Scientist: The target is a nuclear transport factor 2 family protein from Hyphomicrobiales: MAKMDMDGLWMVERAFWLDGVEAYEANLHDEAVMVFPGLGILDREAIIDSIRHAPRWTQLEMSDQRAITAGTTAVLAYAAEGRREGAEPYRARCISTYVKRPEGWRMISHQQTPV

The starting nanobody, numbered sequentially along its chain, is: QVQLVESGGGLVQAGDSLRLSCAASGRTRSILRMAWFRQAPGKEREFVAAILTRDGTTYYADSVRGRFTISKDNAKNTVNLRMNSLKSEDTAIYYCAAKGGIFYSGPPKPENYDYWGQGTQVTVSS

Structure prediction before any mutation:
């Protein structure tokens, strides 16, 4: 996969943290799932409903970034430190899987493991 | 956008049981986790119990495990806390809380919840 395509996926990954529901609607696969500690397994409907009016992270630092491609699949793995007003920093190791669709790349899964 | 109203508090004797209810209204589809916290005079608000709205998984503080049961009504807009074998140290204001966003919730801390009720008093006399 070309370097520009991977840089684009890293920008989309940041948008899932920093931007609102429009980024989710544009970039989530129809069958996407996310797994968060203490929240269970969330399907696309639950993800969209939960984010629609939620505050977002105000800062995000990503490190230890690794990207793997296999055909029409891309996997991003990274360490994250998120910050928001009035709370301690949140640290996790994360993995996201994207699949290539005719209309572009779509995130099909995401998981966070708190540090 | 989400409103929580507790009911069922009161004065009871040690050893008694009591059932609290939390009614949620508004944009309740966004709620991913509901919880009970309590606050005794002069103390910080502490976690009591939580339930995941999607699959019913429950969590309890060690101090109430085996005595308290959190459950969700089939209507899915009401969460209940059944408190058995009440002790004087259970005396507190009990608060219902709900979390809607997909932020990592982390440990059972108050800052990880987005919506709060006004609280209901539970007083356990000896």

Every structure and every effect on binding here comes from computation, not measurement.

What does the binder trial S30->R + I102->V + F103->G do?

Colleague: It ranks worse than the start. The swaps add a positive charge to CDR1 and strip hydrophobic bulk from CDR3. Neither design has a reliable pose, so contacts cannot explain the difference.

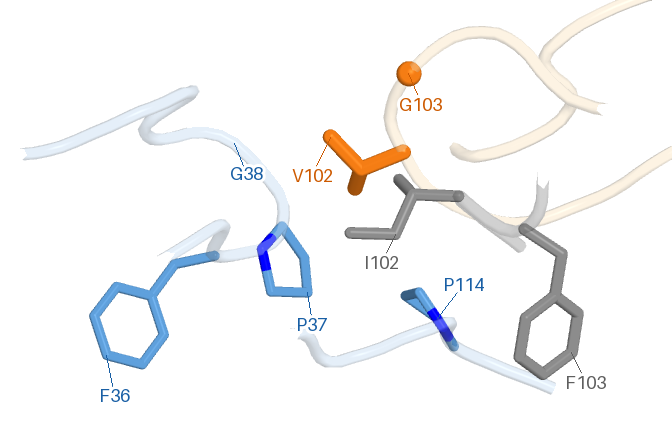
I102->V and F103->G near target F36, P37, G38 and P114, with the old binder laid onto the new pose, old side chains gray, new ones orange and target residues blue. Each close-up shows one of several predicted models, with close polar atoms joined by dashes; a bond that most other predictions lack is treated as absent in the text.

Scientist: And R27->K + L32->V + I102->V?

Colleague: Predicted affinity falls. All are conservative swaps to shorter side chains, in CDR1 and CDR3. The placement is again too uncertain to interpret, and the start remains the incumbent.

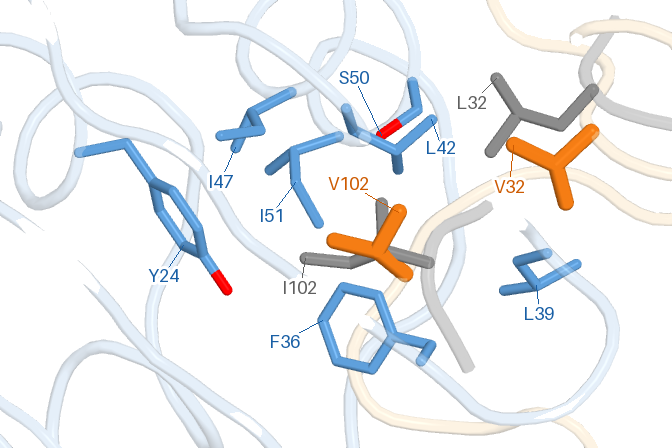
I102->V and L32->V with target Y24, F36, L39, L42 and I51.

Scientist: What about N112->H, in CDR3?

Colleague: That ranks better and becomes the incumbent. The model now settles on a pose, in which the histidine just grazes target R84. So light a touch hardly explains the gain, though the ring may influence how the loop sits.

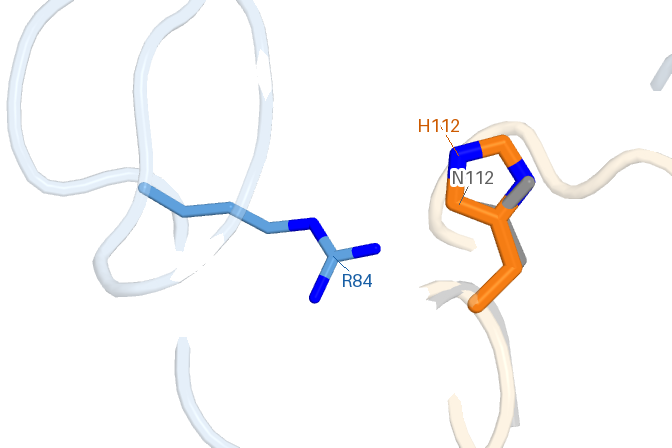
N112->H beside target R84.

Scientist: With H112 in place, how does S30->Y fare?

Colleague: It is computed to be unfavorable. The CDR1 serine lies at the edge of target D49 and S50, on a helix, and with tyrosine the pose becomes uncertain. A large ring may not fit so near that helix.

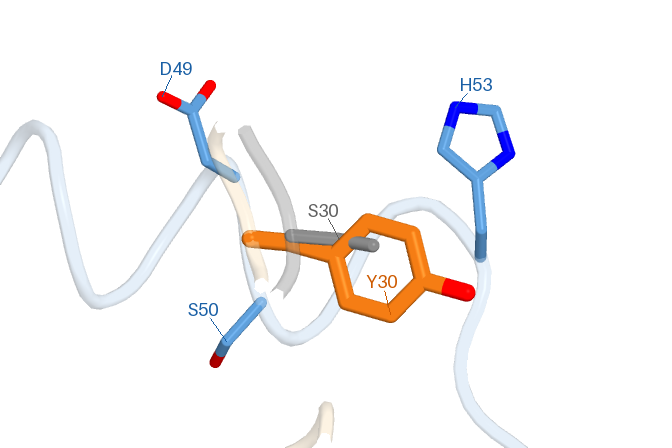
S30->Y with target D49, S50 and H53.

Scientist: Next is R27->Y + L32->V + Y104->F.

Colleague: This trial ranks worse and has no dependable pose. In the incumbent, binder R27 hydrogen-bonds to and rests against target H53, L32 nestles against target L39, L42 and S50, and Y104 lies on target P37, Y90 and P114. Any of these could suffer, and the swaps cannot be separated.

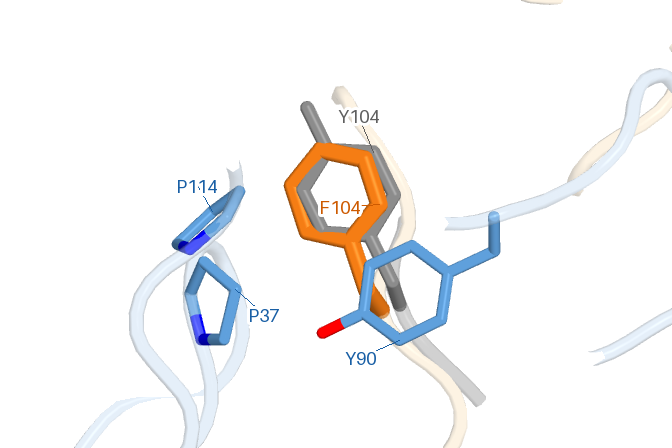
Y104->F with target P37, Y90 and P114.

Scientist: How about R27->Q + I102->P + E111->S?

Colleague: Predicted affinity rises, and all three swaps carry forward. Glutamine still leans on target H53, without the arginine's hydrogen bond. Binder position 102 trades target Y24 for S50 and I51 while keeping F36, and binder P107 now meets target G38. Position 111 has no lasting contact either way. Proline may stiffen CDR3 in a shape that suits this largely hydrophobic patch, but the credit belongs to the group.

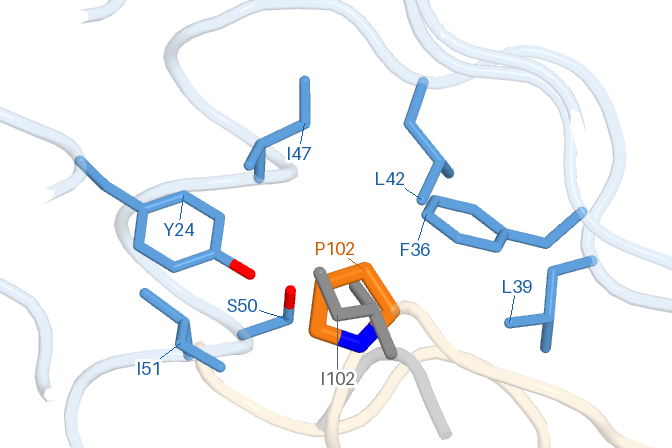
I102->P with target Y24, F36, S50 and I51.

Scientist: What happens with Q27->Y + L32->N + S105->W?

Colleague: It ranks far worse, and the model cannot place it reliably. Binder Q27 had rested on target H53, L32 on target L39, L42 and S50, and S105 had skimmed the target's P37 to L39 loop. A polar asparagine among leucines or a bulky tryptophan against that loop could each be costly, though neither is isolated.

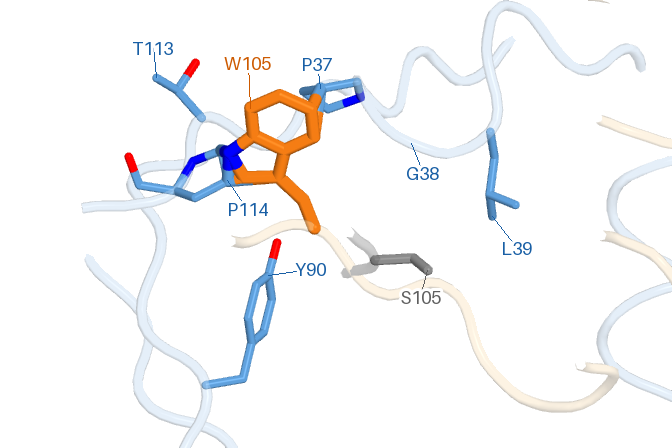
S105->W with target P37, G38, L39, Y90 and P114.

Scientist: And G100->V alone, in CDR3?

Colleague: That is computed to be favorable, giving a new incumbent. Glycine made no persistent contact, whereas valine sits against target A54. Binder S30 and G101 also gain backbone hydrogen bonds to target S50. The small branched side chain plausibly covers a nonpolar spot while steadying the loop.

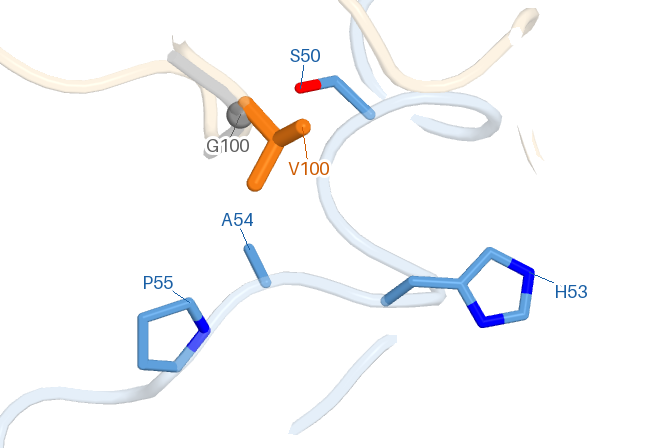
G100->V with target S50, H53, A54 and P55.

Scientist: What does R33->I do, in CDR1?

Colleague: Predicted affinity falls sharply. The arginine donates a hydrogen bond to the backbone of target G38. Isoleucine's side chain cannot, and the pose becomes unreliable, which suggests that this bond helps anchor the binder.

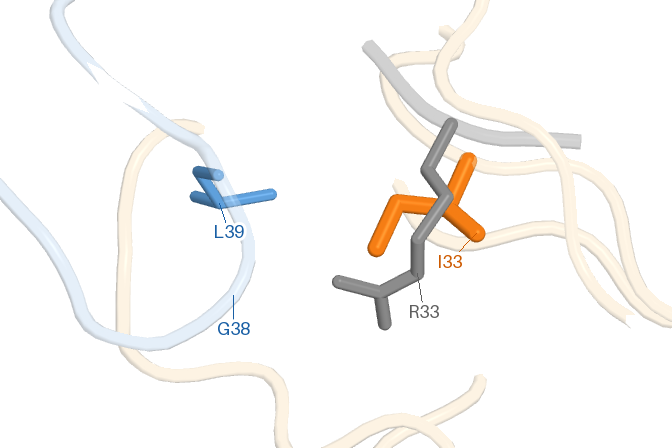
R33->I with target G38 and L39.

Scientist: Then G101->E + Y104->G?

Colleague: The pair ranks far better and joins the incumbent. Binder position 101 exchanges its backbone bond to target S50 for a salt bridge with target R56, and lies against target W57 and R84. An acid suits that arginine-rich area. Position 104 loses its ring and only brushes target P37, Y90, Q112 and P114.

The surroundings shift too. Binder R33 adds a hydrogen bond to the backbone of target P37 and contact with L39, and binder Y59 reaches target G38. Binder S30 loses its backbone bond to target S50, P102 leaves that serine, and F103 leaves target R84. Glycine may let the loop reseat, but neither swap is tested alone.

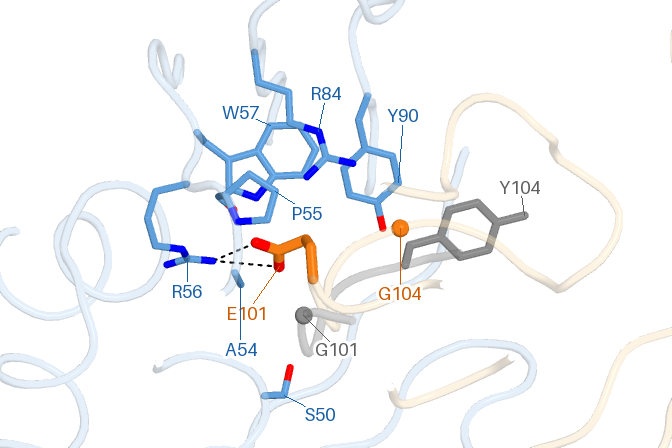
Y104->G and G101->E with target S50, R56, W57, R84 and Y90.

Scientist: How does Y113->L fare?

Colleague: It is computed to be strongly unfavorable. This CDR3 tyrosine has no regular target contact, and leucine merely grazes target R84. Yet binder R33 loses its bond to target P37, Y59 leaves target G38, and K99 leaves target L39 and approaches the like-charged R84. New contacts from binder E101 to target A54 and from F103 to target Y24 do not compensate. The tyrosine probably supports the loop from within.

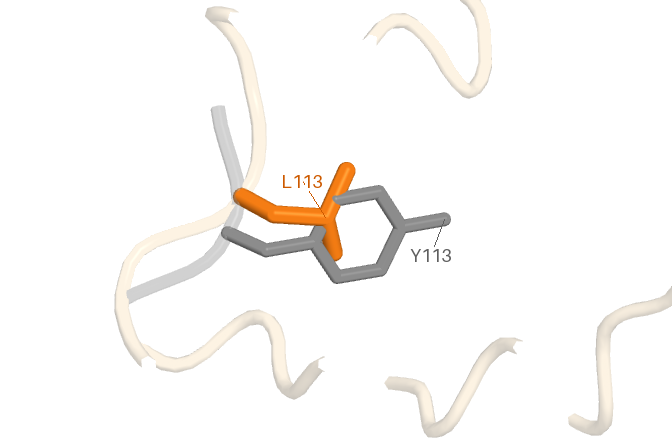
Y113->L, with no target residue close enough to be drawn.

Scientist: What about L32->W + K99->R?

Colleague: That ranks much worse, with no trustworthy pose. Binder L32 and K99 both rest against target L39, with L32 also touching L42 and S50. Enlarging both may crowd the patch, although either could be responsible.

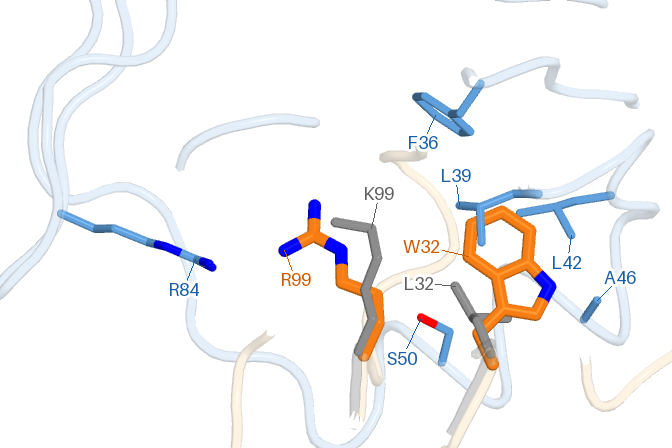
L32->W and K99->R near target F36, L39, L42 and R84, with the variant laid onto the earlier design's pose.

Scientist: And K109->R, in CDR3?

Colleague: Predicted affinity is essentially unchanged, so the incumbent keeps its lysine. Arginine forms a salt bridge with target E88, where lysine had no stable partner. An exposed ion pair may gain little over contact with water.

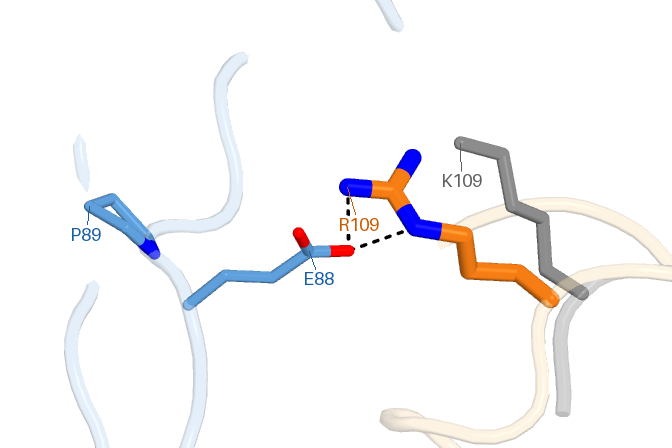
K109->R with target E88 and P89.

Scientist: What comes of G104->S?

Colleague: It ranks far worse. Serine presses on target W57 and Y90, more contact than glycine's light touch, and binder F103 picks up target M34 and H110. But F103 leaves target Q112, binder H112 leaves target Y90, and R33 loses its bond to target P37. Binder K99 also nears target R84. The loop's present shape may depend on glycine's flexibility or its lack of a side chain.

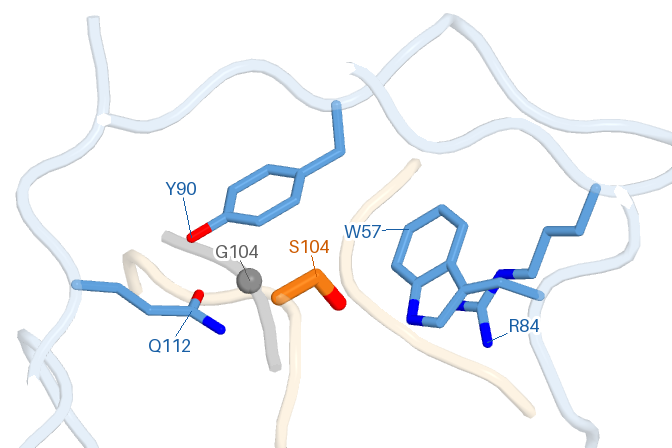
G104->S with target W57, R84, Y90 and Q112.

Scientist: How about R29->L + Y115->R?

Colleague: Predicted affinity falls steeply. Binder R29, in CDR1, forms salt bridges with E45 and D49 on the target helix, while leucine scarcely reaches D49. CDR3 position 115 only skims target H53, adding P55 as arginine. Binder S30 and R33 lose their bonds to the backbones of target D49 and P37, and K99 again approaches target R84. The lost charge pairing is a likely cause, but the other swap may contribute.

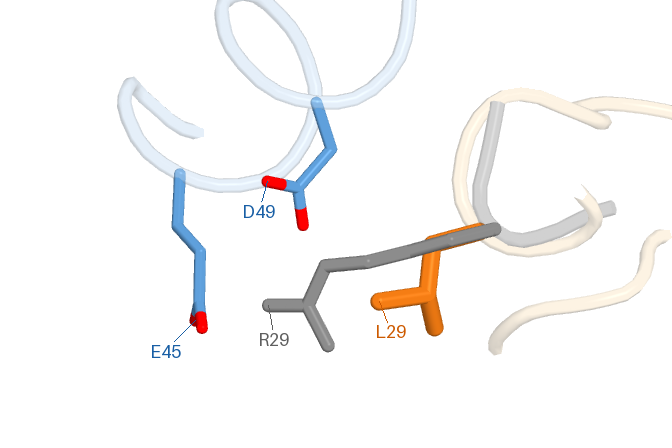
R29->L with target E45 and D49.

Scientist: And P107->L?

Colleague: It is computed to be unfavorable. Both side chains rest on target G38, so the difference seems indirect. Binder F103 gains target H110 and S105 gains target L39, but S30 leaves target H53, and K99 moves off L39 toward R84. Proline's rigidity may help hold CDR3 in place.

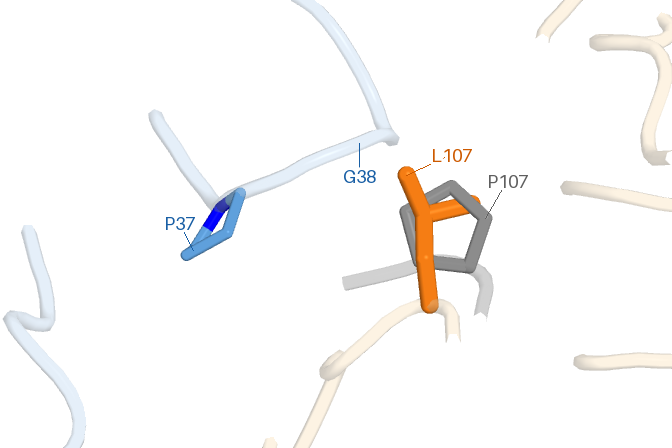
P107->L with target P37 and G38.

Scientist: Which design comes out best overall?

Colleague: The one carrying R27->Q + G100->V + G101->E + I102->P + Y104->G + E111->S + N112->H. It ranks far better than the start, and its predicted interface is confident: QVQLVESGGGLVQAGDSLRLSCAASGQTRSILRMAWFRQAPGKEREFVAAILTRDGTTYYADSVRGRFTISKDNAKNTVNLRMNSLKSEDTAIYYCAAKVEPFGSGPPKPSHYDYWGQGTQVTVSS

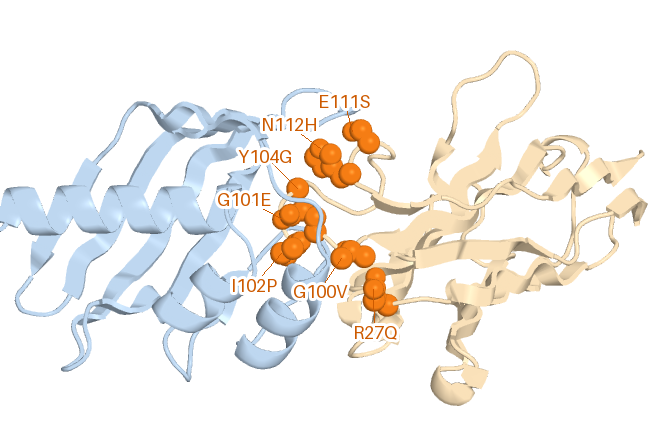
The whole final complex, with the target pale blue, the binder pale orange and side chains that differ from the start as orange spheres.

Scientist: So what does this target want from a binder?

Colleague: The predictions favor a hydrophobic center bordered by matched charges. Binder F103 lies against target F16, W17, F36, W57 and Q112, though no trial isolates its contribution. Around it, compact nonpolar side chains fit: P102 on target F36 and I51, V100 on target A54, and L32 on target L39 and L42.

Binder arginines at 29 and 54 pair with target acids, the first with E45 and D49 and the second with D43. Binder acids E101 and D114 pair with target R56 and R84. Position 33 appears to need a long hydrogen-bond donor for the backbone of target P37 and G38.

The predictions also favor keeping H112 and the residues that seem to shape CDR3: G104, P107 and Y113. They argue against bulk at binder position 30, against replacing L32, although it only changes alongside other swaps, and against shifts that bring binder K99 close to target R84. An extra contact alone is no guarantee of higher predicted affinity, especially when it disturbs those already there.